Student: The target is a bacterial RimJ/RimL family N-acetyltransferase: MRLRPYVHSRDFDAIKEWVADERTNAMWSANHAPFPMEKDAFSDFLTAMYDKHGDCPFVAVTDEGETVGFICTSINMESNEAMLAFVIVDPAQRGKGYGKEMIELTARYCFEILKAEAVQLNVFTVNERARKCYESAGFAERHTTPDAFPYGDELWGRCNMVKKNQ

The starting nanobody is: EVQLVESGGGVVQPGRSLRLSCAASGFTLSDFLSHWVRQAPGKGLEWIGNISPLDWTEYNPSLKSLVTISRDDSTNTLYLQMNSLRAEDTAIYYCARFNYFELAADYWGKGTLVTVSS

Predicted structure:
Amino acid sequence: MRLRPYVHSRDFDAIKEWVADERTNAMWSANHAPFPMEKDAFSDFLTAMYDKHGDCPFVAVTDEGETVGFICTSINMESNEAMLAFVIVDPAQRGKGYGKEMIELTARYCFEILKAEAVQLNVFTVNERARKCYESAGFAERHTTPDAFPYGDELWGRCNMVKKNQ
Amino acid sequence: EVQLVESGGGVVQPGRSLRLSCAASGFTLSDFLSHWVRQAPGKGLEWIGNISPLDWTEYNPSLKSLVTISRDDSTNTLYLQMNSLRAEDTAIYYCARFNYFELAADYWGKGTLVTVSS
């Protein structure tokens, strides 16, 4: 598996297919991404996330050349911590370890290339699969905030998770 | 200091429309995703919808045909338009600011009461 930059003309249709419903969009982007996902609006979204927050979009590609994941990275120069955001794996490719592998590769990029002292992420507590995946990739809970995001008749907690550069 | 102040609540007859306001101070609304949420008597919180910094809106599917969220950047004010009001829309209505980096709502208003009664 390797990471490469997201290419809008090449990769958009895959992301649209993976983010197939409103609940998935909420868990994935906290509704910062548009739904239904449209090609030009999604380009505007990625531009805004880069300009406002420094989010750099990547895709994960298997050794067979199949695009199986999407992830954004940013770095906070004051704390020297990288952040992962907008993490998703092709739901049709589940159970193959691609999520763990993508997260491990991205954390290594943050440590070795970006020279980050730690990598952090936020995940909603309702997203149990993602939380377990991050734990398997060496992330540990730093703190949890209750009532972080309202959705329907639910209130989702938010878990902050960290992997330190050893 | 960050503040959110809801207004425009009151007693309204079924079938009427009402516009609620959320005045923000201490920050620029258009830098944040903002929520409208309500709590009916004896019920939990219900999400109405949100508006993103790029003006994209999402709504609770059960309310989508009845509500519209907008933002006026010149007055730093968030709006909730509600149409065809029903007795079940009786609730306290709150606005909330969502912090991108914390992935959490970090400030809530005190709410405004809407009573739909004949």

Tutor: Every structure and effect on binding here is computed from a predicted interface, not measured.

Student: Numbering sequentially along each chain, true or false: changing binder alanine 105 to methionine boosts predicted affinity.

Tutor: False; it falls sharply. Ala105, in the CDR3 loop, makes a backbone-to-backbone hydrogen bond with target Ala148. With methionine, the binder cannot be placed reliably, perhaps because the long side chain fits poorly.

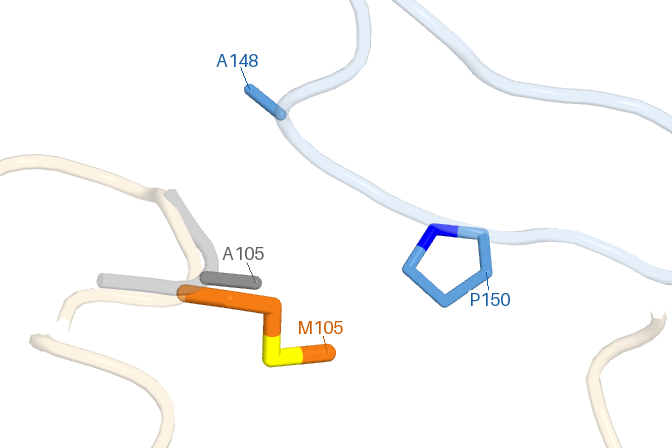
Alanine 105 to methionine, with the old side chain gray, the new one orange, and target Ala148 and Pro150 blue. Throughout, dashed lines are the polar contacts of just the one model drawn; a bond that most other predictions lack is treated as absent in the text.

Student: Does the alanine 105 to isoleucine design retain less predicted affinity than the start?

Tutor: No, it holds far more and becomes the running best. Ile105 keeps the backbone bond and adds packing against target Pro150. A compact, branched hydrophobic side chain seems to suit that ring.

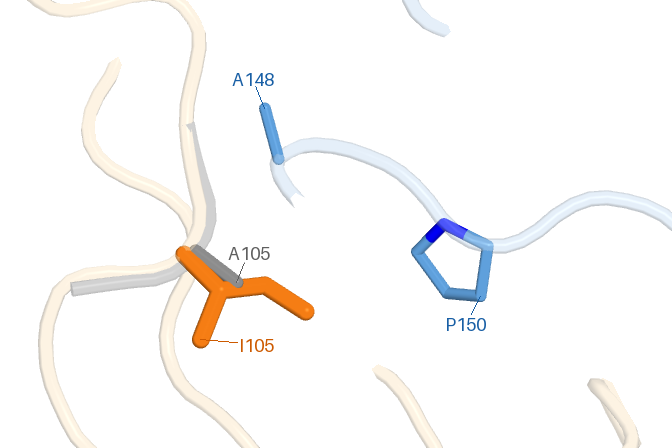
Alanine 105 to isoleucine, beside target Ala148 and Pro150.

Student: Where does phenylalanine 32 to serine stand against the running best in predicted binding?

Tutor: About level, so it is not kept. Neither residue at this CDR1 position touches the target consistently.

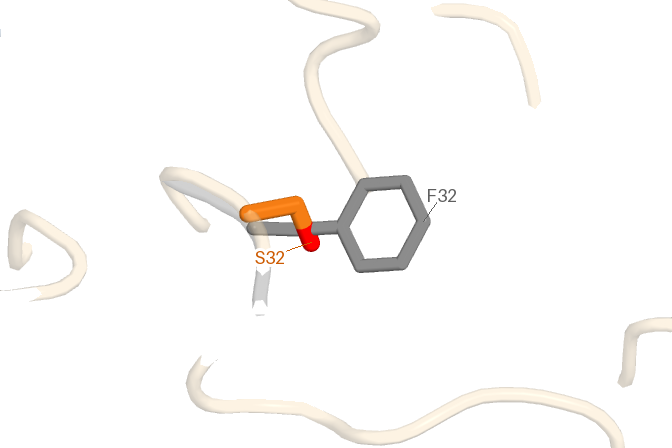
Phenylalanine 32 to serine, with no target residue close enough to draw.

Student: True or false: leucine 33 to phenylalanine with glutamate 102 to aspartate boosts predicted affinity.

Tutor: False; it drops steeply, leaving no dependable complex. Leu33 sits against target Asn31 and His32, while Glu102 forms a salt bridge with target Arg158. The ring may crowd, or the shorter acid fall short, but the effects cannot be separated.

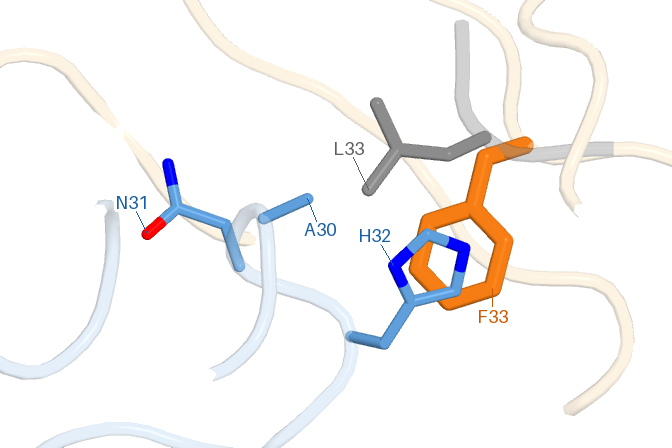
Leucine 33 to phenylalanine, near target Ala30, Asn31 and His32.

Student: Does phenylalanine 98 to isoleucine with phenylalanine 101 to tyrosine retain less predicted affinity?

Tutor: Yes, it retains less. In CDR3, Ile98 keeps target Phe149 but loses Ala30 and His32. Tyr101 adds a hydrogen bond to target His53 and contact with Met83, while binder Leu103 loses target Arg158. The lost packing may outweigh the gains.

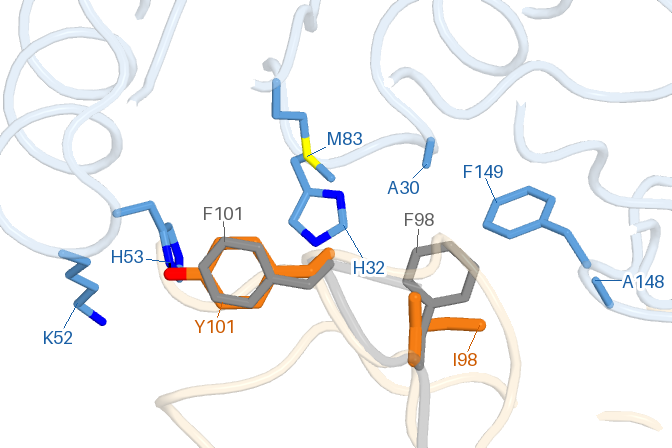
Phenylalanine 98 to isoleucine and phenylalanine 101 to tyrosine, among target Ala30, His32, His53, Met83 and Phe149.

Student: Where does phenylalanine 32 to leucine with asparagine 50 to serine stand in predicted binding?

Tutor: Far behind. Asn50, in CDR2, hydrogen-bonds to target Asn31, which the shorter serine only grazes. Binder position 32 still makes no steady contact, so the lost bond is the likelier cause, though it is not isolated.

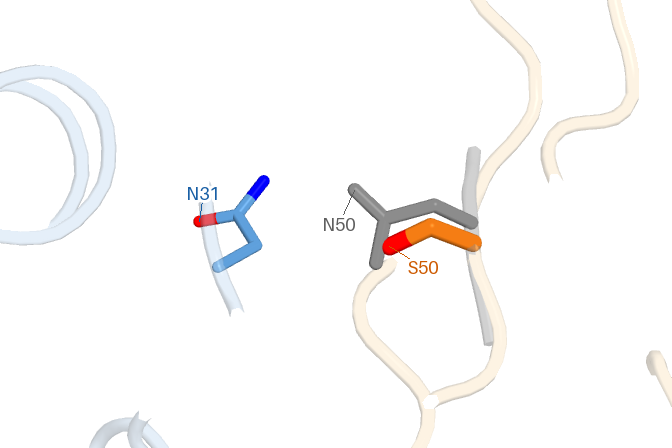
Asparagine 50 to serine, beside target Asn31.

Student: True or false: leucine 103 to lysine boosts predicted affinity.

Tutor: False; it plunges, and the binder's placement becomes uncertain. Leu103 nestles against target Asn122, Phe124 and Arg158. Lysine probably brings an unwelcome positive charge beside that arginine.

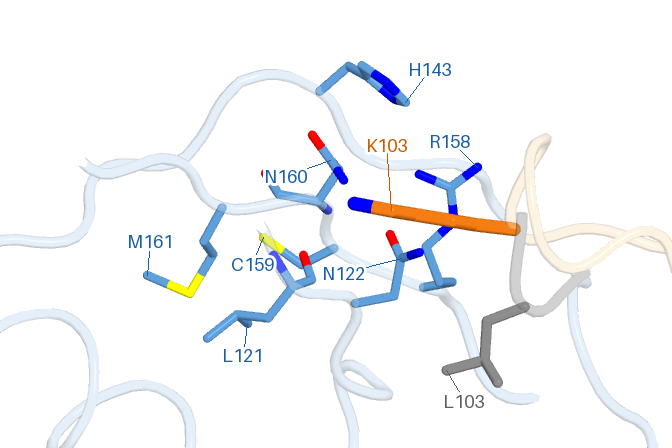
Leucine 103 to lysine, overlaid on the earlier pose near target Asn122 and Arg158.

Student: Does asparagine 50 to valine with tyrosine 100 to phenylalanine retain less predicted affinity?

Tutor: Yes, far less, and no trustworthy arrangement emerges. Asn50 hydrogen-bonds to target Asn31, and Tyr100 to target Asp55. Neither new side chain can make such a bond, so either loss, or both, may be responsible.

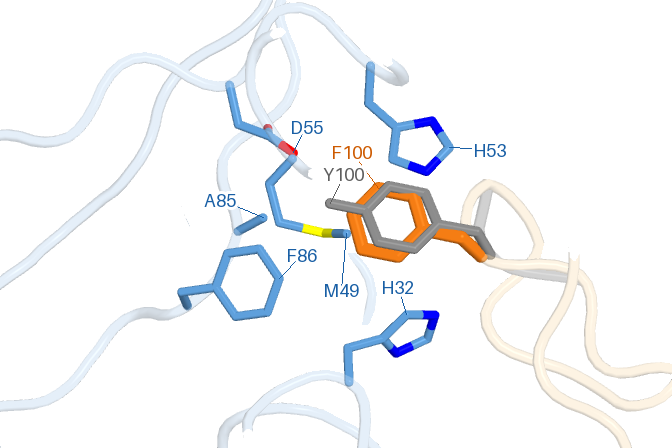
Tyrosine 100 to phenylalanine, among target His32, Met49, His53, Asp55 and Phe86.

Student: Where does phenylalanine 98 to glutamine with tyrosine 100 to tryptophan stand in predicted binding?

Tutor: Far behind the running best. Gln98 still touches target His32 and Phe149 and now hydrogen-bonds to the Ala30 backbone. Trp100 gains target Ala85 but gives up Met49 and the bond to Asp55.

Elsewhere, binder Phe101 picks up target Met83, binder Leu103 trades target Arg158 for Ala30, and binder His35 loses target Phe149 and Pro150. Together, a polar residue and a bulkier ring seem to unsettle the surrounding packing.

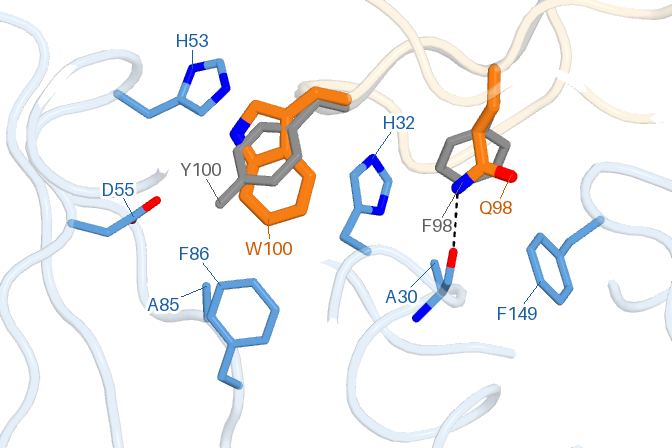
Phenylalanine 98 to glutamine and tyrosine 100 to tryptophan, among target Ala30, His32, Asp55, Ala85 and Phe149.

Student: True or false: isoleucine 105 to glutamate boosts predicted affinity.

Tutor: False; it falls a long way, with no convincing binding mode. Ile105 lies against target Pro150, a nonpolar surface that presumably cannot compensate a carboxylate for losing its water. Given the methionine result, both shape and polarity seem to matter here.

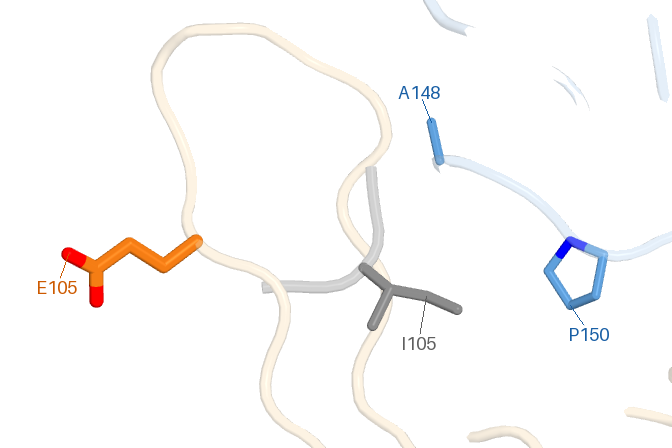
Isoleucine 105 to glutamate, overlaid on the earlier pose beside target Ala148 and Pro150.

Student: Does glutamate 102 to glutamine retain less predicted affinity?

Tutor: No, it retains about the same, and glutamate stays. Gln102 loses the salt bridge with target Arg158 but keeps the hydrogen bond from its own backbone to that residue. The charge pair apparently adds little.

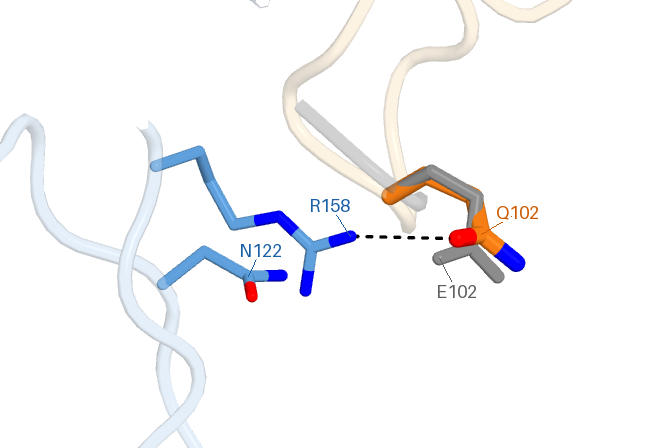
Glutamate 102 to glutamine, near target Asn122 and Arg158.

Student: Where does leucine 54 to asparagine with glutamate 58 to arginine stand in predicted binding?

Tutor: Far behind, and the binder has no well-defined position. In CDR2, Leu54 rests on target Ala48, while Glu58 touches target Asn31 and lies near the like-charged Glu22. Reversing that charge looks attractive, but arginine may be too bulky, or asparagine may sacrifice useful hydrophobic contact. This design cannot tell those apart.

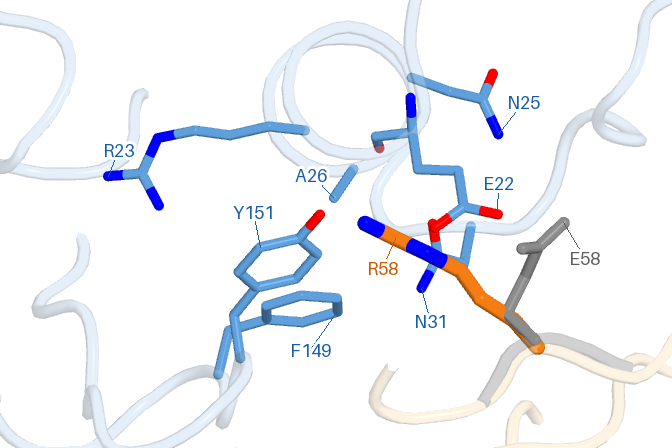
Glutamate 58 to arginine, overlaid on the earlier pose near target Glu22, Arg23 and Asn31.

Student: True or false: phenylalanine 101 to leucine boosts predicted affinity.

Tutor: False; it stays about level, and the running best is unchanged. Leu101 loses the ring's contact with target His53, but its backbone still hydrogen-bonds to target Asn122. That ring contact looks dispensable.

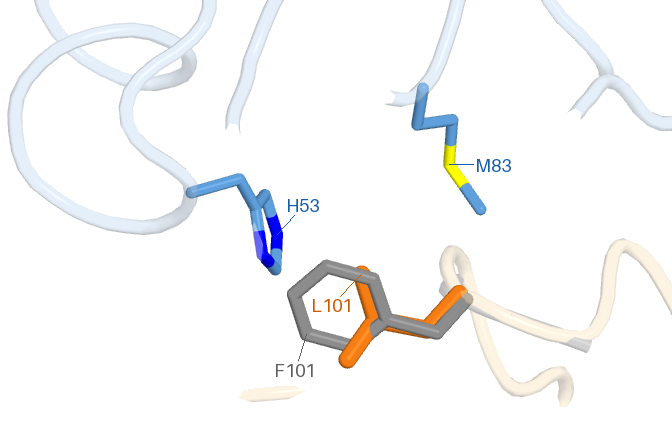
Phenylalanine 101 to leucine, near target His53 and Met83.

Student: Does phenylalanine 32 to asparagine retain less predicted affinity?

Tutor: No, it retains roughly the same and is not carried forward. Like phenylalanine and serine, asparagine makes no lasting target contact here, which probably explains the indifference.

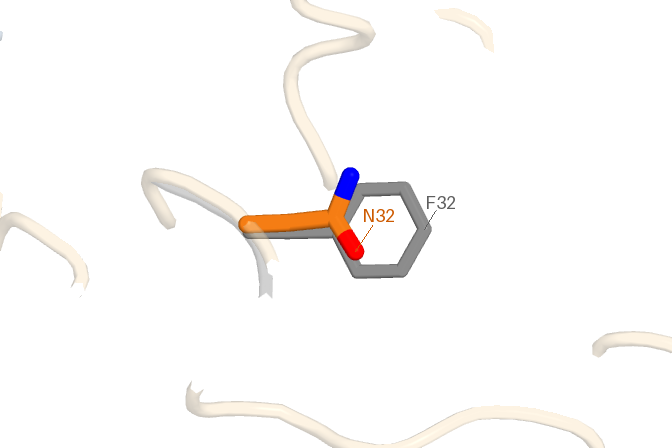
Phenylalanine 32 to asparagine, with no target residue near enough to show.

Student: Where does phenylalanine 101 to threonine stand in predicted binding?

Tutor: About level, so phenylalanine remains. Contact with target His53 again disappears, while the backbone bond to target Asn122 survives. Since even a small polar residue serves, this position seems to work mainly through its backbone.

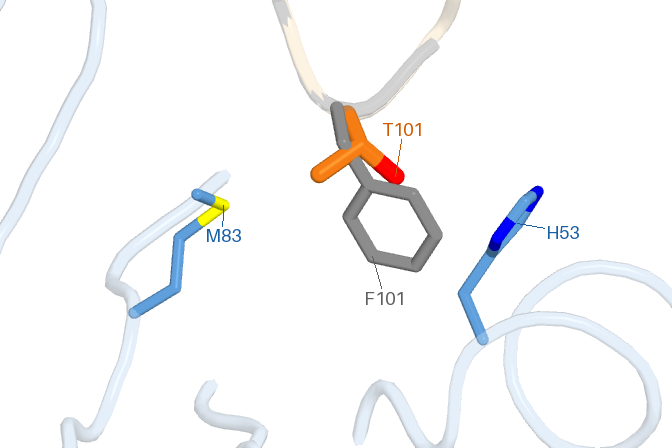
Phenylalanine 101 to threonine, near target His53 and Met83.

Student: True or false: proline 53 to isoleucine with aspartate 55 to glycine boosts predicted affinity.

Tutor: True, it goes up, and this design becomes the running best. Binder Pro53 only brushes target His32 and Lys52, whereas Ile53 settles against target Met49 and Lys52, both of which offer nonpolar surface. Binder position 55 has no consistent contact either way, and binder Glu46 now lies near the like-charged target Asp153.

The new packing is a plausible cause, but glycine could also help the loop bend, so neither substitution gets sole credit.

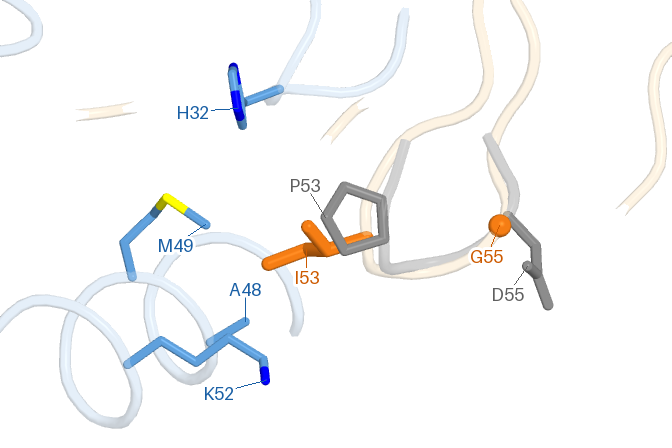
Proline 53 to isoleucine and aspartate 55 to glycine, near target His32, Ala48, Met49 and Lys52.

Student: Does tyrosine 100 to leucine retain less predicted affinity than that running best?

Tutor: No, it retains about the same, and tyrosine stays. Leu100 keeps target His32, Met49 and His53 while losing Phe86 and the hydrogen bond to target Asp55. Hydrophobic filling seems to matter more than that bond, which points suspicion toward Val50 in the earlier design with Phe100.

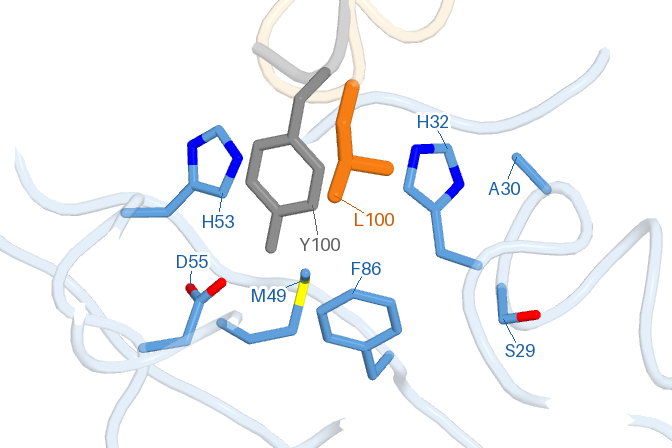
Tyrosine 100 to leucine, among target His32, Met49, His53, Asp55 and Phe86.

Student: Where does glutamate 58 to alanine stand in predicted binding?

Tutor: Ahead, making it the running best. Glu58 presses against target Asn31 and hydrogen-bonds to the backbone of target Phe35, but also holds a negative charge close to target Glu22. Ala58 loses the bond and hardly reaches Asn31, while binder Leu45 regains contact with target Leu155. Relief from charge repulsion probably outweighs the lost contacts.

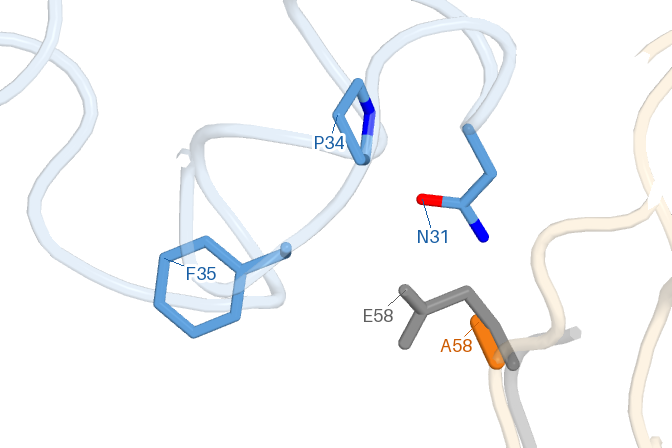
Glutamate 58 to alanine, near target Asn31, Pro34 and Phe35.

Student: Which design is best overall?

Tutor: The one combining alanine 105 to isoleucine, proline 53 to isoleucine, aspartate 55 to glycine and glutamate 58 to alanine. It is predicted to bind far better than the start, with a confidently modelled interface that also includes a salt bridge from binder Lys64 to target Glu22.

Its sequence is: EVQLVESGGGVVQPGRSLRLSCAASGFTLSDFLSHWVRQAPGKGLEWIGNISILGWTAYNPSLKSLVTISRDDSTNTLYLQMNSLRAEDTAIYYCARFNYFELAIDYWGKGTLVTVSS

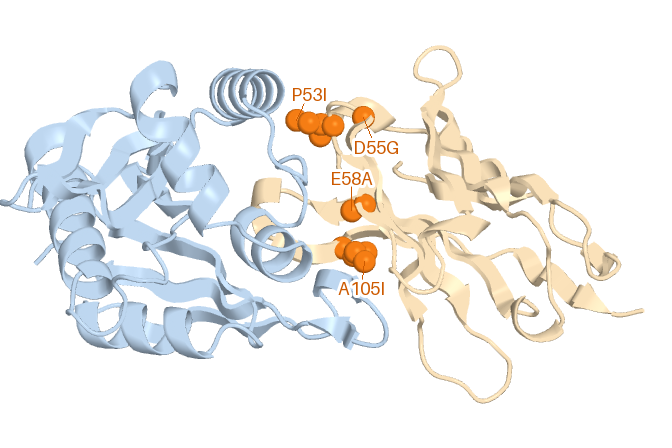
The whole final complex, with the target pale blue, the binder pale orange, and side chains that differ from the start as orange spheres.

Student: What does this target want from a binder?

Tutor: The predictions favor well-fitted hydrophobic side chains in CDR3: isoleucine at 105 against target Pro150, leucine at 103 against target Phe124, and tyrosine or leucine at 100 against target His32, Met49 and His53. In CDR2, they favor small, neutral alanine over glutamate at 58.

Paired substitutions give less direct support to binder Leu33, Ile53 with Gly55, Leu54 and Phe98, and to Asn50 as a hydrogen-bond partner for target Asn31. Binder Trp47 and Trp56 also make broad contacts, though no design tests them. Positions 32 and 101 tolerate varied side chains, and 102 accepts glutamine.

The predictions disfavor lysine at 103 and glutamate or methionine at 105, which suggests avoiding charge or excess length where compact nonpolar groups fit. Less certainly, they also argue against larger rings at 33 and 100 and against giving up the hydrogen bond at 50.